# Editing a nanobody against 5-formyltetrahydrofolate cyclo-ligase

The target is 5-formyltetrahydrofolate cyclo-ligase from Pseudomonadota.

Target sequence, possibly a single domain of the enzyme: SETRPDLVVCPLLAFDAKGHRLGQGGGYYDRTLHQLRLEGPIIAIGLAFAEQEVEALPADDLDQRLDGILTETGYRAFS

Starting nanobody, numbered sequentially along the chain: QVQLVESGGGLVQAGGSLRLSCAASGFTGIPLLAHWYRQAPGKEREWVAAIIILDGRTHYADSVKGRFTISRDNAKNTVYLQMNSLKPEDTAVYYCNVKELVGITETEDYWGQGTQVTVSS

Modelled complex:
């Protein structure tokens, strides 16, 4: 089977150090990432200001985690 | 204008090695993800390897794992493909592709013209 990754840039309102994100509502990016990840690996990179980092965000089984975050201070990968 | 120029292809004996380069220029945004693809005559283009440019994480097609290594040198805007233990079935035109962040969430894909790799038995 093919393992080609693709990449999506996700806007957000907040993120945490575990790669959880708070979106603008409606769940569009979570549904989109879920659908794409059924077909193959998707690298999800959040785009945010550094001040949007919070200590912790709630997450459930349907939430799609970010693989990394790009801010004005640089890039950080989440494990 | 973004340009990707592949080089390093050629004729090599089976079991040999080649190193391909993809030199990029003209980015106005942030290069995020690079791929190598290949296309043999009469076959569909197939994905070979990927690297996340910002953090260096890599992914490989099963057919090349353990033999090929993708890498990058961000100071030179260049992505590499080290190909070892080459087989005749690796014969193809090799293309690089780079995905660049160009807007708030918008990306663009760029392709090079390709470099020929021929592996003789």

All structures and binding effects here are predicted by computer, and none has been measured in a laboratory.

## L54I

Q: In the starting design, our baseline, L54 in the binder's CDR2 rests against target Y75. What happens when it becomes isoleucine?

A: The variant is predicted to bind more weakly, and the baseline stays. I54 still meets Y75, so the contacts alone don't explain the drop. Isoleucine branches closer to the backbone than leucine does, which may suit this loop less well.

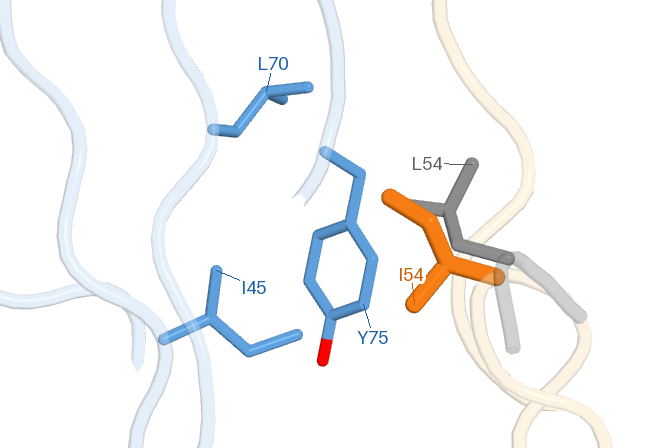
L54I beside target I45, L70 and Y75, with the old side chain in gray, the new one in orange and target residues in blue. Dashes in these pictures mark polar contacts in a single prediction; the discussion ignores those that don't recur across predictions.

## K99R

Q: K99 in the binder's CDR3 forms a salt bridge with target D6 and lies against target L7. How does arginine compare?

A: The edit is predicted to be neutral and is not kept. R99 preserves the bridge to D6, but leaves L7 and brings its positive charge near target R4. Either basic residue seems able to serve here.

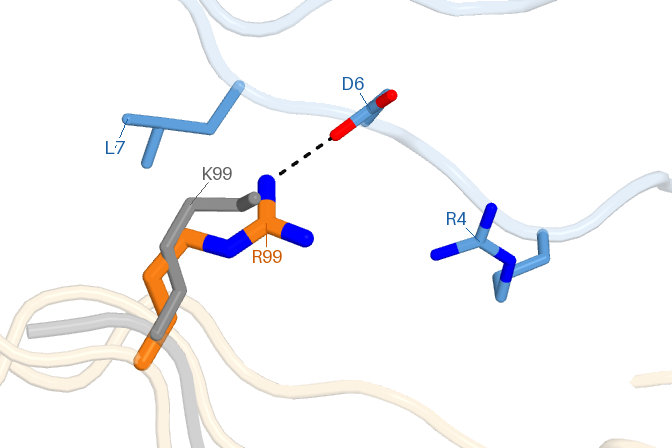
K99R with target R4, D6 and L7.

## D55N

Q: The binder's D55, in CDR2, hydrogen-bonds to target Y75 and touches both that residue and target A77. What does swapping its acid for an amide do?

A: D55N is predicted to be very harmful, and D55 stays. The variant cannot be placed on the target with confidence, so there are no new contacts to interpret. Asparagine is almost the same size and can also form hydrogen bonds, which suggests that something particular to aspartate matters, perhaps its charge.

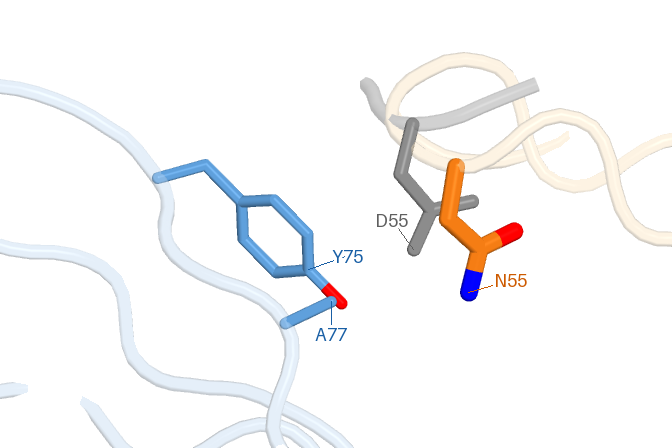
D55N with target Y75 and A77.

## I52F

Q: I52 in the binder's CDR2 contacts only I43, on a strand of the target. What comes of putting phenylalanine there?

A: Tighter binding is predicted, and I52F joins the baseline. F52 keeps I43 and also reaches target L7, I45 and Y75. The broad ring probably covers a hydrophobic patch that isoleucine left partly open.

The surroundings adjust too. Binder L32 picks up target I45, binder L54 reaches target L70, and binder R57 forms a salt bridge with target D67. Meanwhile, binder H35 and Y37 lose their packing against target P5 and R4, respectively, and binder D55 loses its hydrogen bond to Y75.

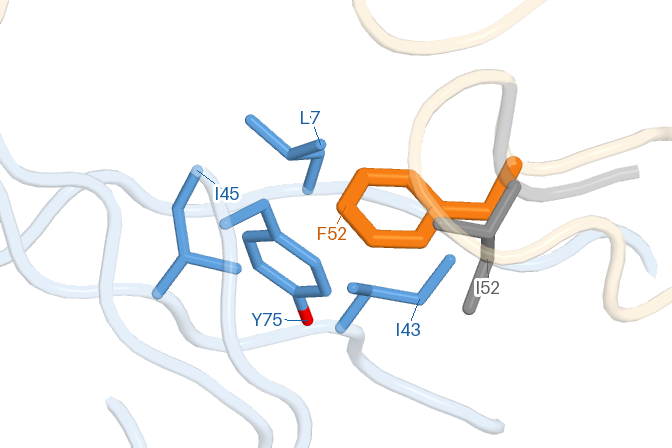
I52F with target L7, I43, I45 and Y75.

## L32Q

Q: In the binder's CDR1, L32 now nestles against target L7 and I45. How does glutamine fare in its place?

A: The edit is predicted to be strongly deleterious and is discarded. No reliable binding arrangement emerges. A likely reason is that an amide gives up water when buried, and these hydrocarbon side chains offer no hydrogen bonds in return.

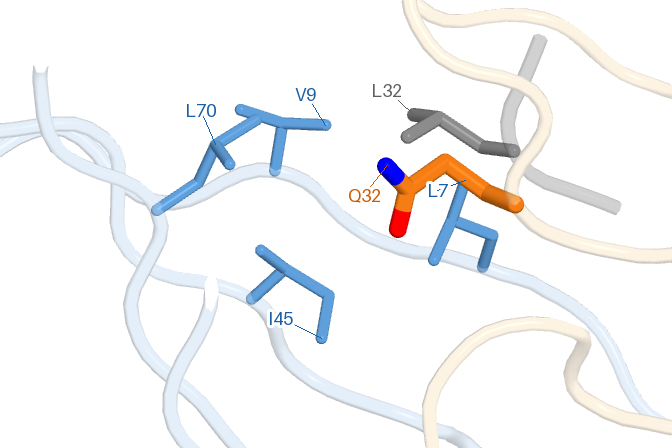
L32Q with target L7, V9, I45 and L70.

## T105V

Q: The binder's T105, in CDR3, sits against target V9 and P11. Valine replaces its hydroxyl with a methyl group, so what is the effect?

A: T105V is predicted to be harmless but no help, and the baseline is unchanged. V105 touches the same residues, while elsewhere binder H59 gains a contact with target E2. Shape appears to count for more than polarity at position 105.

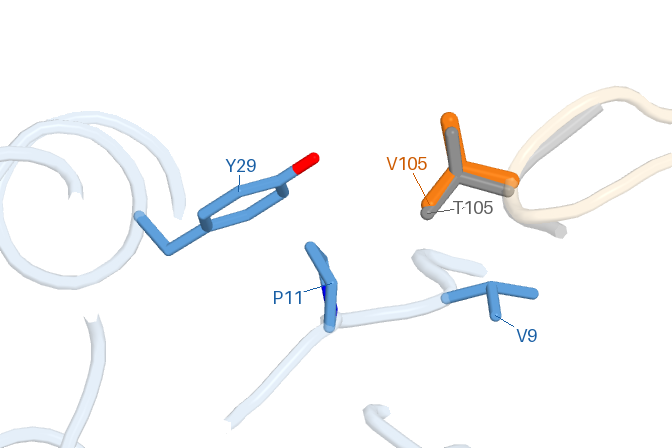
T105V with target V9, P11 and Y29.

## L54V

Q: With F52 in place, binder L54 spans target L70 and Y75. What happens if it is shortened to valine?

A: This variant is inferior by the score, so leucine remains. V54 holds on to Y75 but loses L70. Valine may lack the reach, and it shares with isoleucine the branch near the backbone that this position seems to dislike.

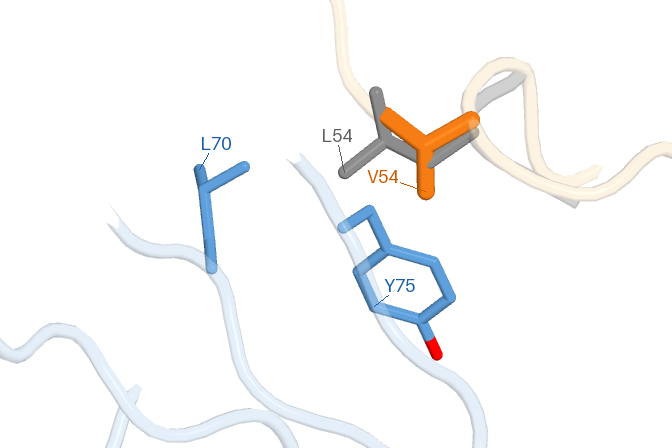
L54V with target L70 and Y75.

## R57D

Q: R57 in the binder's CDR2 leans on target I43 and D67, forming a salt bridge with the latter. What does reversing its charge with aspartate do?

A: R57D is predicted to be beneficial and is carried forward, giving a baseline of I52F+R57D. D57 makes no lasting contact with the target, while a new salt bridge appears between the binder's framework K65 and target E2.

The local contacts don't account for the gain. Removing a long, flexible side chain may let the binder settle differently, but that is only a guess. A salt bridge in a model, it seems, need not mean that a residue is the best choice.

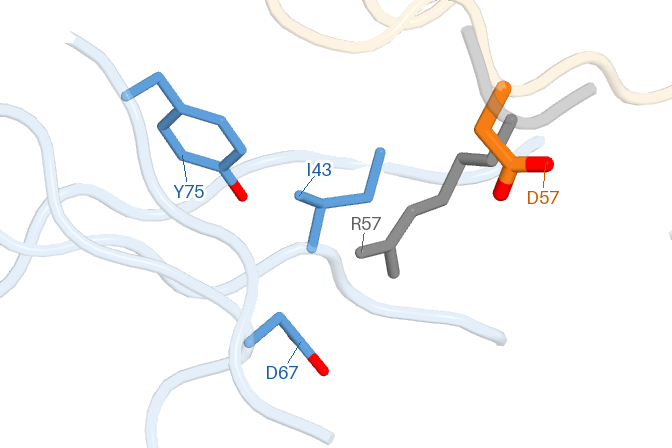
R57D with target I43, D67 and Y75.

## I30Y

Q: I30 in the binder's CDR1 only grazes target L70. How does the larger tyrosine do?

A: The prediction is for weaker binding, and the edit is dropped. Y30 makes fuller contact with L70, but binder L33 comes away from target L7. The ring may shift CDR1, buying a contact at the edge at the cost of a more central one.

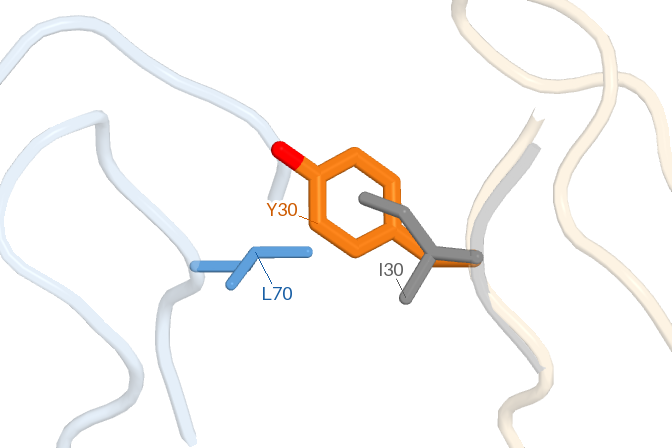
I30Y with target L70.

## D55T

Q: In the current baseline, binder D55 touches target Y75 without a hydrogen bond. What if threonine, also small and polar, takes over?

A: D55T is predicted to bind far more weakly, so it is set aside. The modelled complex is too uncertain to read contacts from. Together with D55N, this suggests that small size and polarity are not enough, and that aspartate's value goes beyond its earlier hydrogen bond to Y75.

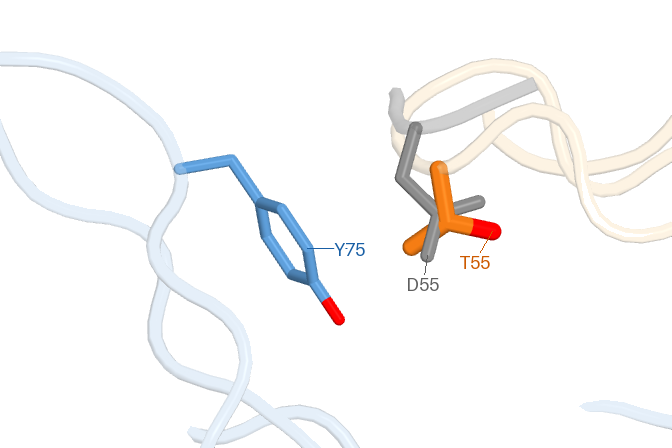
D55T with target Y75.

## D55Y

Q: Tyrosine at binder position 55 would replace aspartate's contact with target Y75 by offering a ring and a hydroxyl. What is the result?

A: A large loss in binding is predicted, and D55 is retained. Again the variant has no dependable placement on the target. Aromatic rings often pair favorably, but any such benefit apparently cannot make up for removing the aspartate.

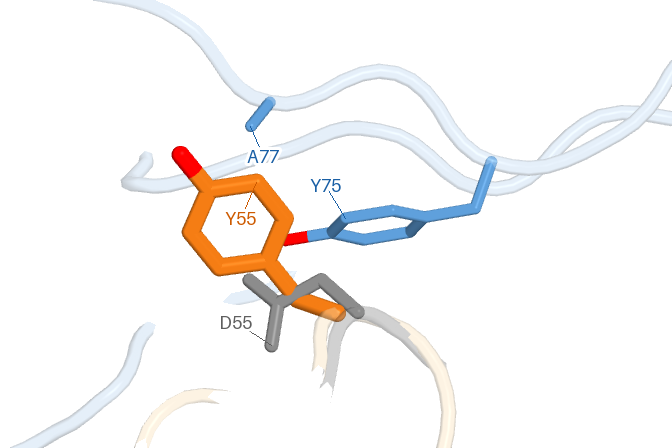
D55Y with target Y75 and A77.

## D55F

Q: Phenylalanine offers a ring without the hydroxyl. How does it perform in place of binder D55, next to target Y75?

A: It is predicted to be highly deleterious and is not adopted. F55 does contact target I43 and Y75, and binder F52 gains target P5. However, F52 loses Y75, and binder L32 and L33 lose target I45 and L7, respectively.

The new ring may compete with F52, but crowding would not explain asparagine or threonine. What every replacement lacks is the carboxylate, whose charge or influence on the shape of CDR2 may be the real requirement.

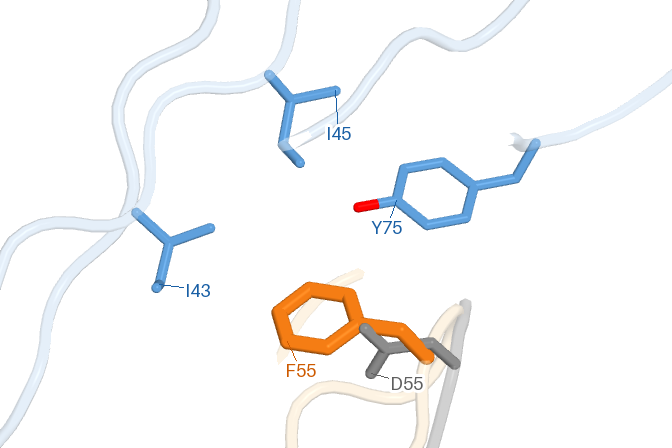
D55F with target I43, I45 and Y75.

## F52I

Q: Binder F52 currently touches target L7, I43 and Y75. With D57 present, what does restoring the original isoleucine do?

A: The reversal is predicted to be harmful, so F52 stays. I52 reaches only I43, and the contacts of binder L32 with target I45 and binder L54 with target L70 disappear. Binder H35 regains target P5 and binder K99 bridges to target D6, apparently without compensating. This supports the idea that the ring both covers the patch and helps seat its neighbors.

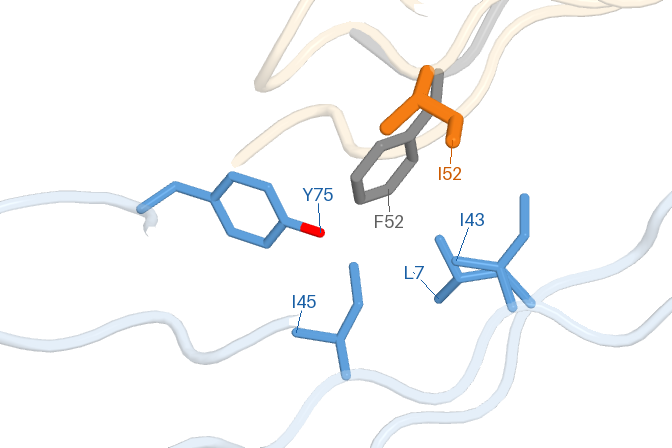
F52I with target L7, I43, I45 and Y75.

## H35Y

Q: H35 in the binder's CDR1 lies alongside R4, in the loop that begins the target chain. What changes with tyrosine?

A: Predicted binding is about the same, and the baseline keeps histidine. Y35 retains R4 and hydrogen-bonds to the backbone of target P5, while binder W47 gains target E2. The new bond may do little more than replace one with water.

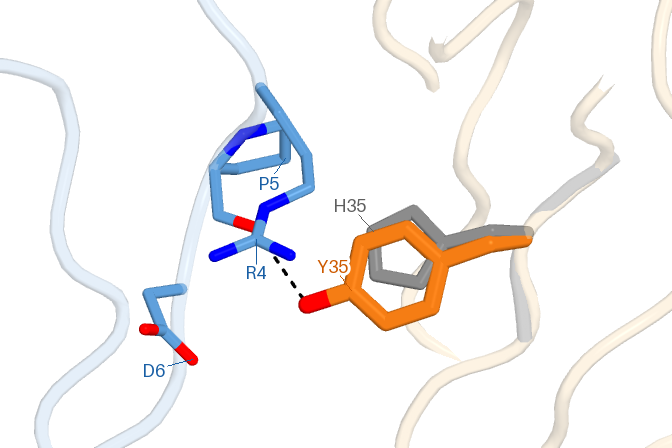
H35Y with target R4, P5 and D6.

## L54V with D57 present

Q: Binder L54 still contacts target L70 and Y75. How does valine behave there on the I52F+R57D baseline?

A: Once more it is predicted to bind more weakly and is left out. V54 keeps Y75 and loses L70, as before. Farther away, binder W47 picks up target E2, while binder K65 loses its salt bridge to that residue. The same result on both baselines points to a real preference in the predictions for leucine's shape.

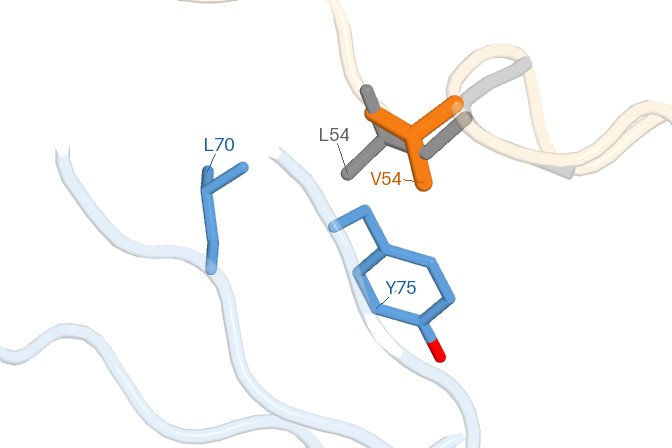
L54V with target L70 and Y75.

## L101I

Q: L101 in the binder's CDR3 fits against V9 and L47 on the target's strands. What does its isomer, isoleucine, do there?

A: The variant is far inferior by the score, and L101 stays. I101 keeps V9 but misses L47. In addition, binder L33 and F52 both lose target L7, and binder T105 loses V9. Losses across the CDRs suggest that moving the branch unsettles how the whole nanobody sits.

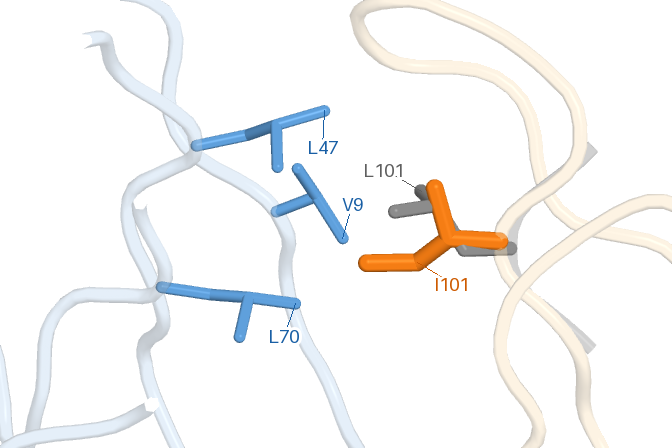
L101I with target V9, L47 and L70.

## L33D

Q: The binder's L33, in CDR1, lies across target D6 and L7. What happens with aspartate instead?

A: L33D is predicted to be severely harmful and is not kept. D33 makes only glancing contact with L7, and neighboring L32 loses target I45. The edit probably both removes hydrophobic cover and puts a negative charge uncomfortably near D6.

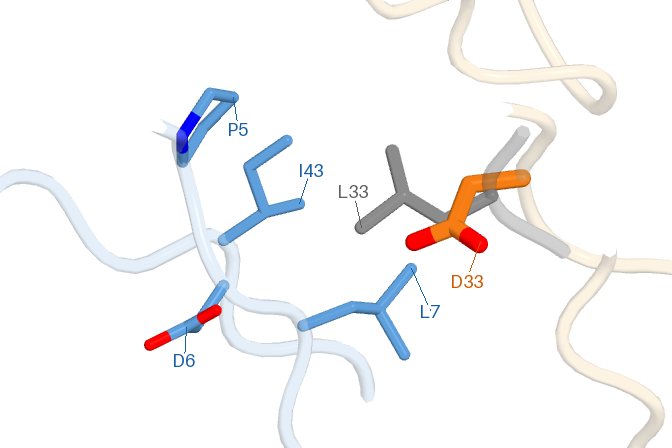
L33D with target P5, D6, L7 and I43.

## The final design

The best design overall is I52F+R57D. It is predicted to bind much more tightly than the starting nanobody, with moderate confidence in the modelled interface.

Final sequence: QVQLVESGGGLVQAGGSLRLSCAASGFTGIPLLAHWYRQAPGKEREWVAAIFILDGDTHYADSVKGRFTISRDNAKNTVYLQMNSLKPEDTAVYYCNVKELVGITETEDYWGQGTQVTVSS

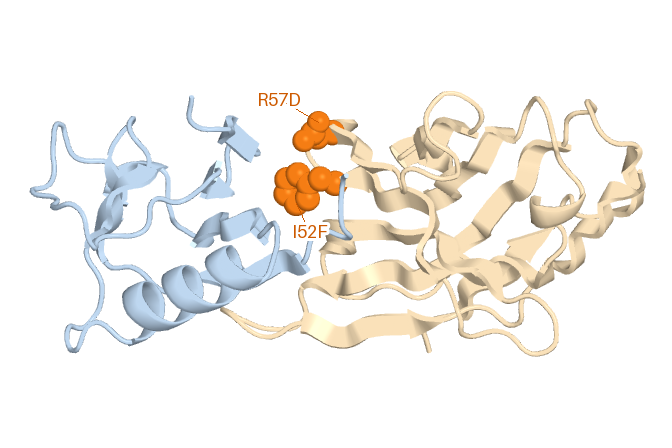
The final complex, with the target in pale blue, the binder in pale orange and the side chains that differ from the start as orange spheres.

## What this target wants from a binder

The predictions favor well-fitted hydrophobic cover over the target's strands. That means an aromatic ring at binder position 52, against target L7, I43 and Y75, and leucines at binder positions 32, 33, 54 and 101, which together reach target L7, V9, I45, L47, L70 and Y75.

In CDR2, they favor aspartate at 55 over every alternative tried, and aspartate over arginine at 57, though the contacts explain neither preference well. There is latitude for histidine or tyrosine at binder position 35, lysine or arginine at 99, and threonine or valine at 105.

In the model, the target's opening loop, S1 to P5, is held by binder H35, Y37, W47, A50, H59, Y60, D62 and K65. Of these, only H35 was varied, so what the others need is untested.

The predictions argue against polar or charged residues at binder positions 32 and 33, side chains that branch near the backbone at 54 and 101, and tyrosine at 30. Above all, they disfavor gaining a contact at the margin while loosening the hydrophobic center around target L7.